The target is an IPT/TIG domain-containing protein from a Deltaproteobacteria bacterium, possibly just one domain of it.

Target sequence: MIRAGVSAMLGIASVTLASCTDDGGPRLHAATPASSVAGGMTVLTGTRLCGESGNCATAGGAVRIGLDDAVQANITMYSDTSAEIRIPTVTPVGPTSIVLTVNEKASNTLAFEILPP

Starting binder, a two-helix minibinder of 68 residues: SLYRRLYRRKRRLNRRLNRLQQQADRLEERGDPRSRRYRREYRRLYREFNRTYRLKRRTYYRMRRLAQ

Computed backbone of the complex, before any changes:
């Protein structure tokens, strides 16, 4: 009795790429600067920021700041490897996170800090 | 269910956050930052946004605990 690891194998077979983060979605590497006041600017660098096609004119990427995508940032310059954003003035002070979503695929969560004015 | 009620509350809070951000954007675009009226309205929007954000955060974590 047996190849008792069977139950784990069945789960794995159904989701062979479940543990992989390469779903063709965007990836964020860094924000430069890594902190800013609300109303300030930062440049996000990464890959596939305009999606699998790389066509930034039609990509429709969105940048969100905070827990559960609470604050939408304005993208002011946008390429497949970088996005300059303006941080909305209402953004809460303190440690936070940034996510870019394009073609319904979200990036990793990038750490960031909103400085007091 | 409790989870579904919390989900509906989070959606309502999301809509309020969006409206508050839109109001702040309009104020920044059209208002005179030197005026006291502008500064009062900005502070009001900032406070309401942050209060609403905290409520959403609480709701989000309650939902996460129920999903475990």
């Amino acid at each position: 009795m047996i190849r008792a690891g069977v139950s784990a194998m069945l789960g794995i077979a159904s989701v062979t790429l479940a543990s992989c983060t390469d779903d063709g979605g965007p990836r964020l590497h860094a924000a430069t600067p890594a902190s800013s006041v609300a109303g300030g600017m930062t440049v996000l660098t990464g890959t596939r920021l305009c999606g699998e096609s790389g066509n930034c004119a039609t990509a429709g990427g969105a940048v969100r700041i905070g827990l559960d995508d609470a604050v939408q940032a304005n993208i002011t310059m946008y390429s497949d490897t970088s996005a300059e954003i303006r941080i909305p003035t209402v953004t809460p002070v303190g440690p936070t996170s940034i996510v870019l979503t394009v073609n319904e695929k979200a990036s990793n969560t990038l750490a960031f800090e909103i400085l007091p004015p | 269910s409790l989870y579904r009620r919390l989900y509906r509350r989070k959606r309502r809070l999301n809509r309020r956050l969006n409206r508050l951000q839109q109001q702040a954007d309009r104020l920044e675009e059209r208002g005179d930052p030197r005026s006291r009226r502008y500064r009062r309205e900005y502070r009001r929007l900032y406070r309401e946004f942050n209060r609403t954000y905290r409520l959403k955060r609480r709701t989000y974590y309650r939902m996460r605990r129920l999903a475990q």

The target's site combines strand residues R64, V71 and Q72 with loop residues G66 to D68, A70 and P88 to P92. All structures and changes in binding described here are predictions, not measurements. Each round makes replacements in the best binder so far, the incumbent, and is compared with it.

What does Y42F do in the binder's second helix, where the tyrosine rests on target T89 and hydrogen-bonds to its backbone?

Result: A predicted gain, and F42 is kept. The ring still lies against T89 without the hydrogen bond, which suggests that packing matters more here than the hydroxyl.

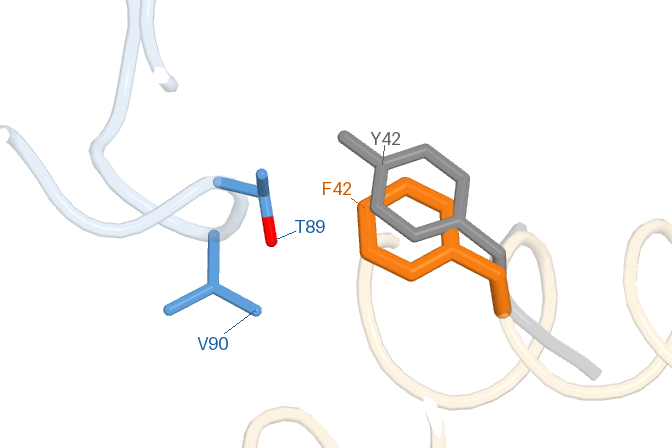
Y42F beside target T89 and V90, with the old side chain gray, the new one orange and target residues blue. These views use one predicted model apiece and draw its polar contacts as dashes; the discussion ignores those that don't recur across predictions.

In the same helix, N50 sits against target P92. How does N50Q fare?

Result: It joins the incumbent with a predicted gain. Q50 keeps the P92 contact and hydrogen-bonds to the target's V90 backbone, probably because the extra methylene extends the amide's reach. Binder E28 also picks up a hydrogen bond and packing with target T89.

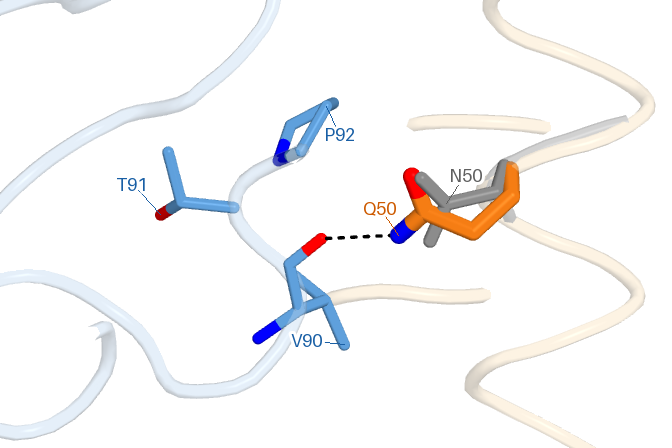
N50Q with target V90, T91 and P92.

What about N14S+L55R? First-helix N14 only brushes target D68, and second-helix L55 has no lasting contact.

Result: The predicted loss is large, and the pair is dropped. The binder can no longer be placed with confidence, which the sparse original contacts do not explain.

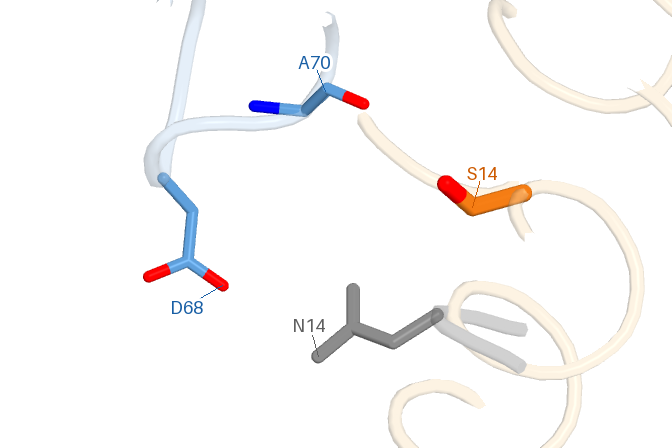
N14S near target D68 and A70, overlaid on the incumbent's pose.

First-helix N18 grazes the target's R64. What happens with N18D?

Result: Predicted binding is essentially unchanged, so N18 stays. Aspartate could pair with an arginine, but this one remains at the fringe of contact.

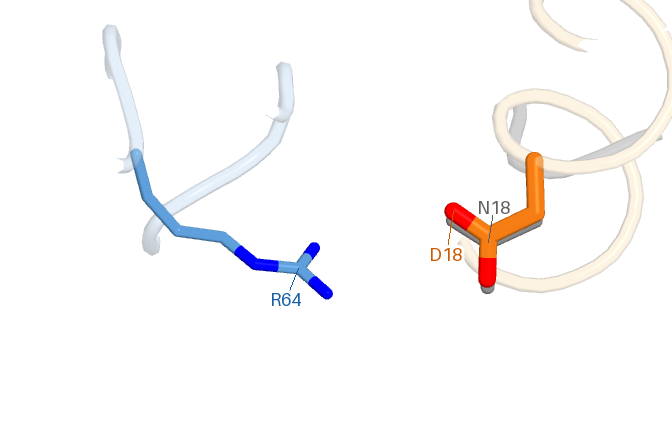
N18D and target R64.

How does D25E+R39K compare, given that first-helix D25 hardly meets target R86 and second-helix R39 has no stable contact?

Result: The pair brings a predicted gain and is carried forward. E25 now grazes target Q72, while K39 remains out of contact. Both keep their charge, and the contacts reveal neither the cause nor which deserves credit.

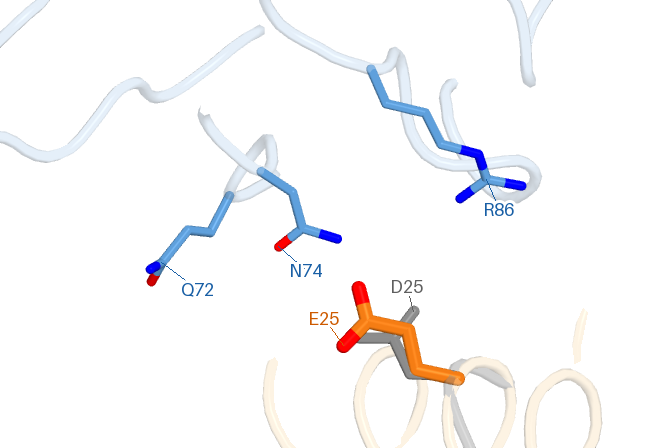
D25E with target Q72, N74 and R86.

First-helix A24 just reaches target V90, and second-helix T59 makes no regular contact. What comes of A24V+T59V?

Result: Both are adopted on a predicted gain. V24 packs against V90, V59 stays off the target, and binder F49 loses its contact with target P92. Better hydrophobic coverage of V90 is a plausible cause, though A24V is not tested alone.

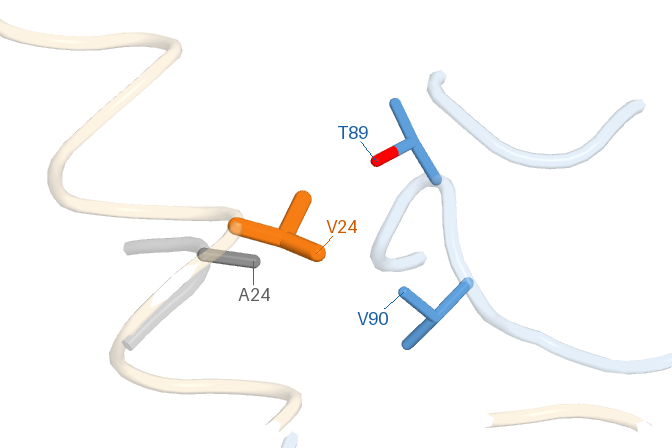
A24V beside target T89 and V90.

What follows from N18Y+Y61R? Binder N18 skims target R64 and A70, while Y61, late in the second helix, leans on target L67.

Result: A predicted loss leaves the incumbent in place. Neither new residue holds a contact. Trading an aromatic ring for a charged side chain beside leucine may be the cost, but N18Y could contribute.

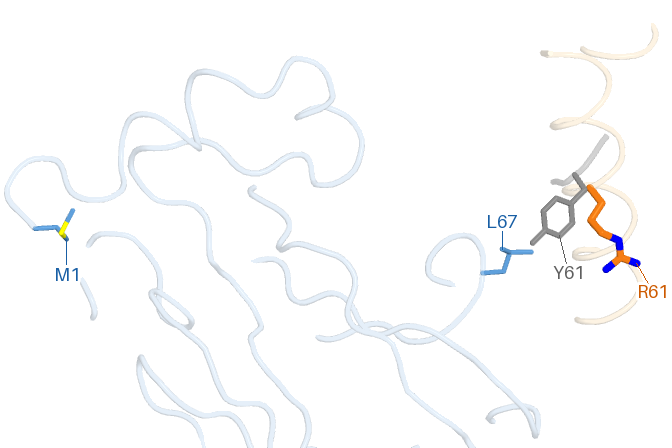
Y61R with target M1 and L67.

First-helix Q21 hydrogen-bonds to the target's Q72 backbone and packs against V90. What is the effect of Q21Y?

Result: It is rejected with a large predicted loss, and no reliable binding arrangement emerges. Tyrosine probably cannot reproduce the amide's hydrogen bond in the same space.

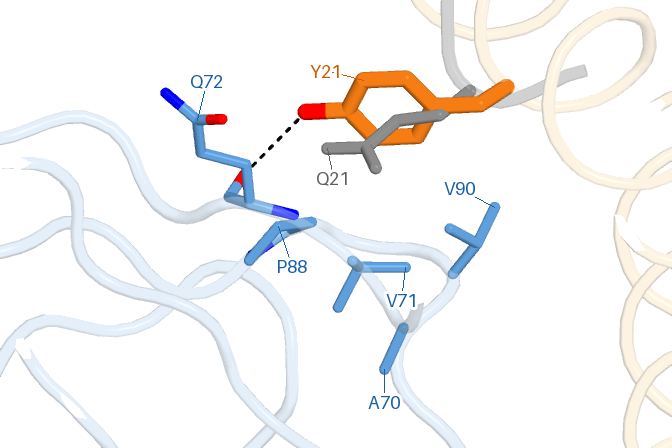
Q21Y among target A70, V71, Q72, P88 and V90.

What does L55E do on its own, at a binder position without persistent target contact?

Result: There is no appreciable predicted change, and L55 remains. Glutamate makes no contact either, so leucine itself seems dispensable here.

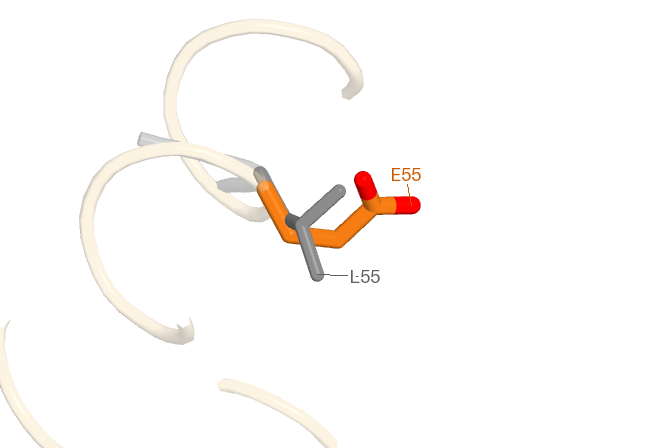
L55E, with no target residue close enough to be drawn.

The binder's own R64, near the end of the second helix, has no firm contact. How does R64Q compare?

Result: Predicted binding holds level, and the incumbent stands. Q64 does not engage the target either, so this charge appears to matter little.

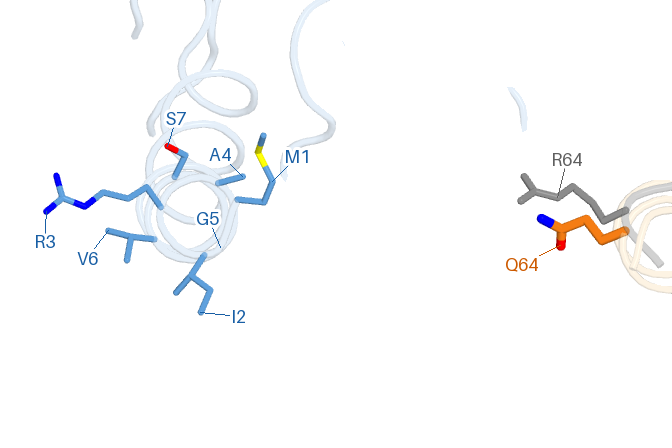
Binder R64Q with target residues M1 through S7.

And Q21M, where the binder's glutamine bonds to the target's Q72 backbone and touches V90?

Result: A large predicted loss rules it out. M21 packs on target P88 instead. Binder N14 gains a hydrogen bond to target D68, and binder K56 one to the L67 backbone, yet these do not compensate. Methionine resembles glutamine in length but lacks its amide, which points to the lost Q72 bond.

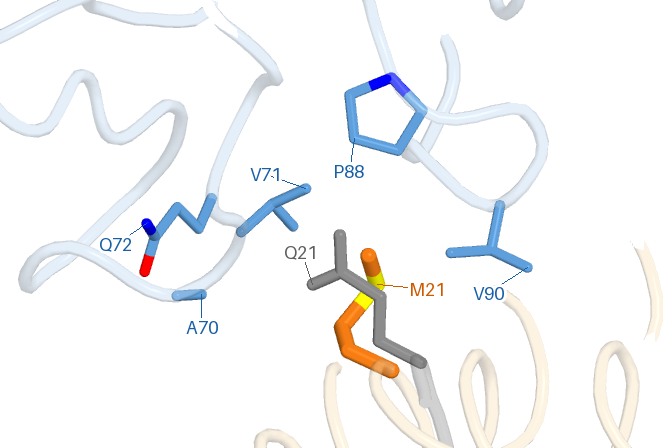
Q21M among target A70, V71, Q72, P88 and V90.

How does N14S+R57A fare, with binder N14 at the edge of target D68 and second-helix R57 lying against target L67?

Result: This pair becomes part of the incumbent, with a predicted gain. S14 still grazes D68, and A57 still packs on L67. A small nonpolar side chain may suit that leucine better, though the credit cannot be divided. Since N14S is tolerated here, L55R becomes the likelier culprit in their earlier pairing.

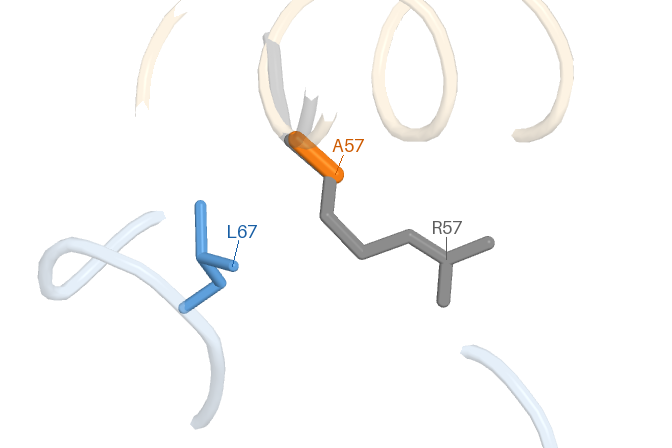
R57A against target L67.

What about Q21I+Q50A? These binder glutamines bond to the target backbone at Q72 and V90, and pack on V90 and P92, respectively.

Result: The outcome is a predicted loss, and both glutamines stay. I21 packs on target V71, while A50 loses contact. Binder E25 gains a hydrogen bond to target N74, and binder A57 comes off L67. Removing two backbone hydrogen bonds is the likely cost, in unknown shares.

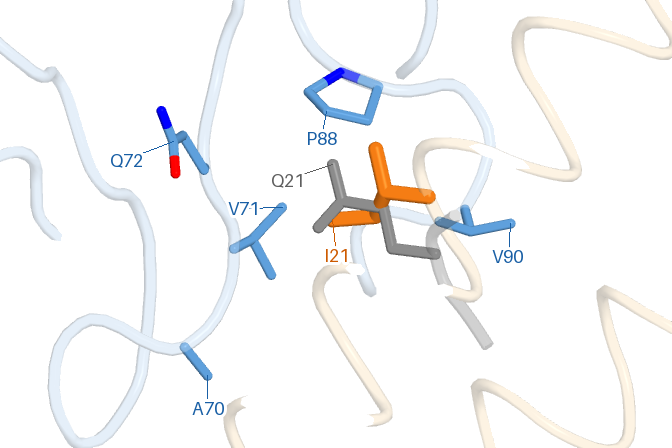
Q21I among target A70, V71, Q72, P88 and V90.

In the first helix, K10 packs against target D68 and forms a salt bridge with it, while L17 scarcely reaches target A70. What does K10W+L17M do?

Result: The pair is discarded after a large predicted loss, with no dependable placement on the target. Tryptophan cannot form the salt bridge, making it the main suspect, although L17M is not cleared.

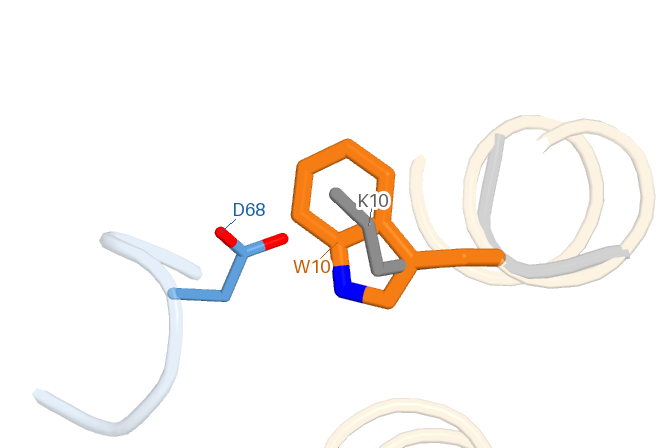
K10W by target D68, overlaid on the incumbent's pose.

Second-helix F49 lies against target V71 and V90. What happens with F49L?

Result: This single replacement causes a large predicted loss and leaves the binding position uncertain, so F49 stays. Leucine is also hydrophobic, but is probably too small or wrongly shaped to span both valines.

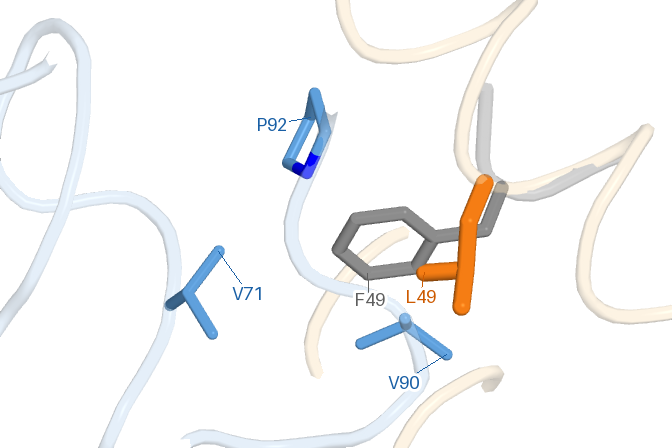
F49L with target V71, V90 and P92.

How does Q21F compare with the binder glutamine that bonds to target Q72 and packs on V90?

Result: It gives a predicted loss and is not kept. F21 packs on target P88 and V90 without the Q72 bond, and binder A57 loses contact with L67. Packing apparently cannot stand in for the amide, though the contacts do not explain why phenylalanine costs less than tyrosine or methionine.

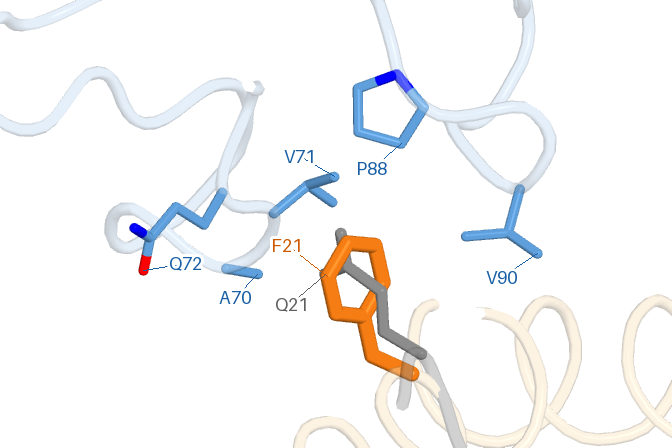
Q21F among target A70, V71, Q72, P88 and V90.

The best design overall carries N14S+A24V+D25E+R39K+Y42F+N50Q+R57A+T59V. It shows a large predicted gain over the start, with a confidently modelled interface.

Final sequence: SLYRRLYRRKRRLSRRLNRLQQQVERLEERGDPRSRRYKREFRRLYREFQRTYRLKARVYYRMRRLAQ

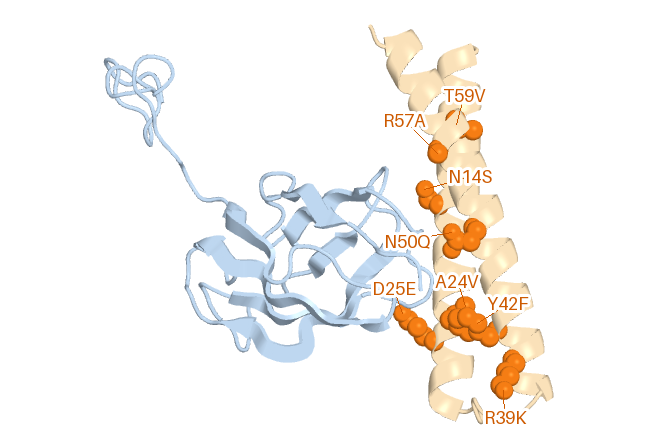
The final complex, with the target pale blue, the binder pale orange and side chains that differ from the start as orange spheres.

For this target, the predictions favor nonpolar packing around V71 and T89 to P92, held by hydrogen bonds to exposed backbone. On the binder, that means phenylalanine at 49 and 42, and glutamine at 21 and 50 to reach the Q72 and V90 backbones. V24 and the untested Y46 add to the coverage of target V90, while binder E28 bonds to target T89.

At the target's L67 and D68 loop, the predictions favor lysine at binder position 10 for the aspartate, and tyrosine at 61 and alanine at 57 for the leucine, although this evidence comes from paired replacements. Binder Y53, K56 and Y60 also hold this loop but are never varied.

The predictions argue against hydrophobic or aromatic residues at binder position 21 and against shrinking 49 to leucine. Less certainly, they disfavor tryptophan at 10 and arginine at 55 or 61.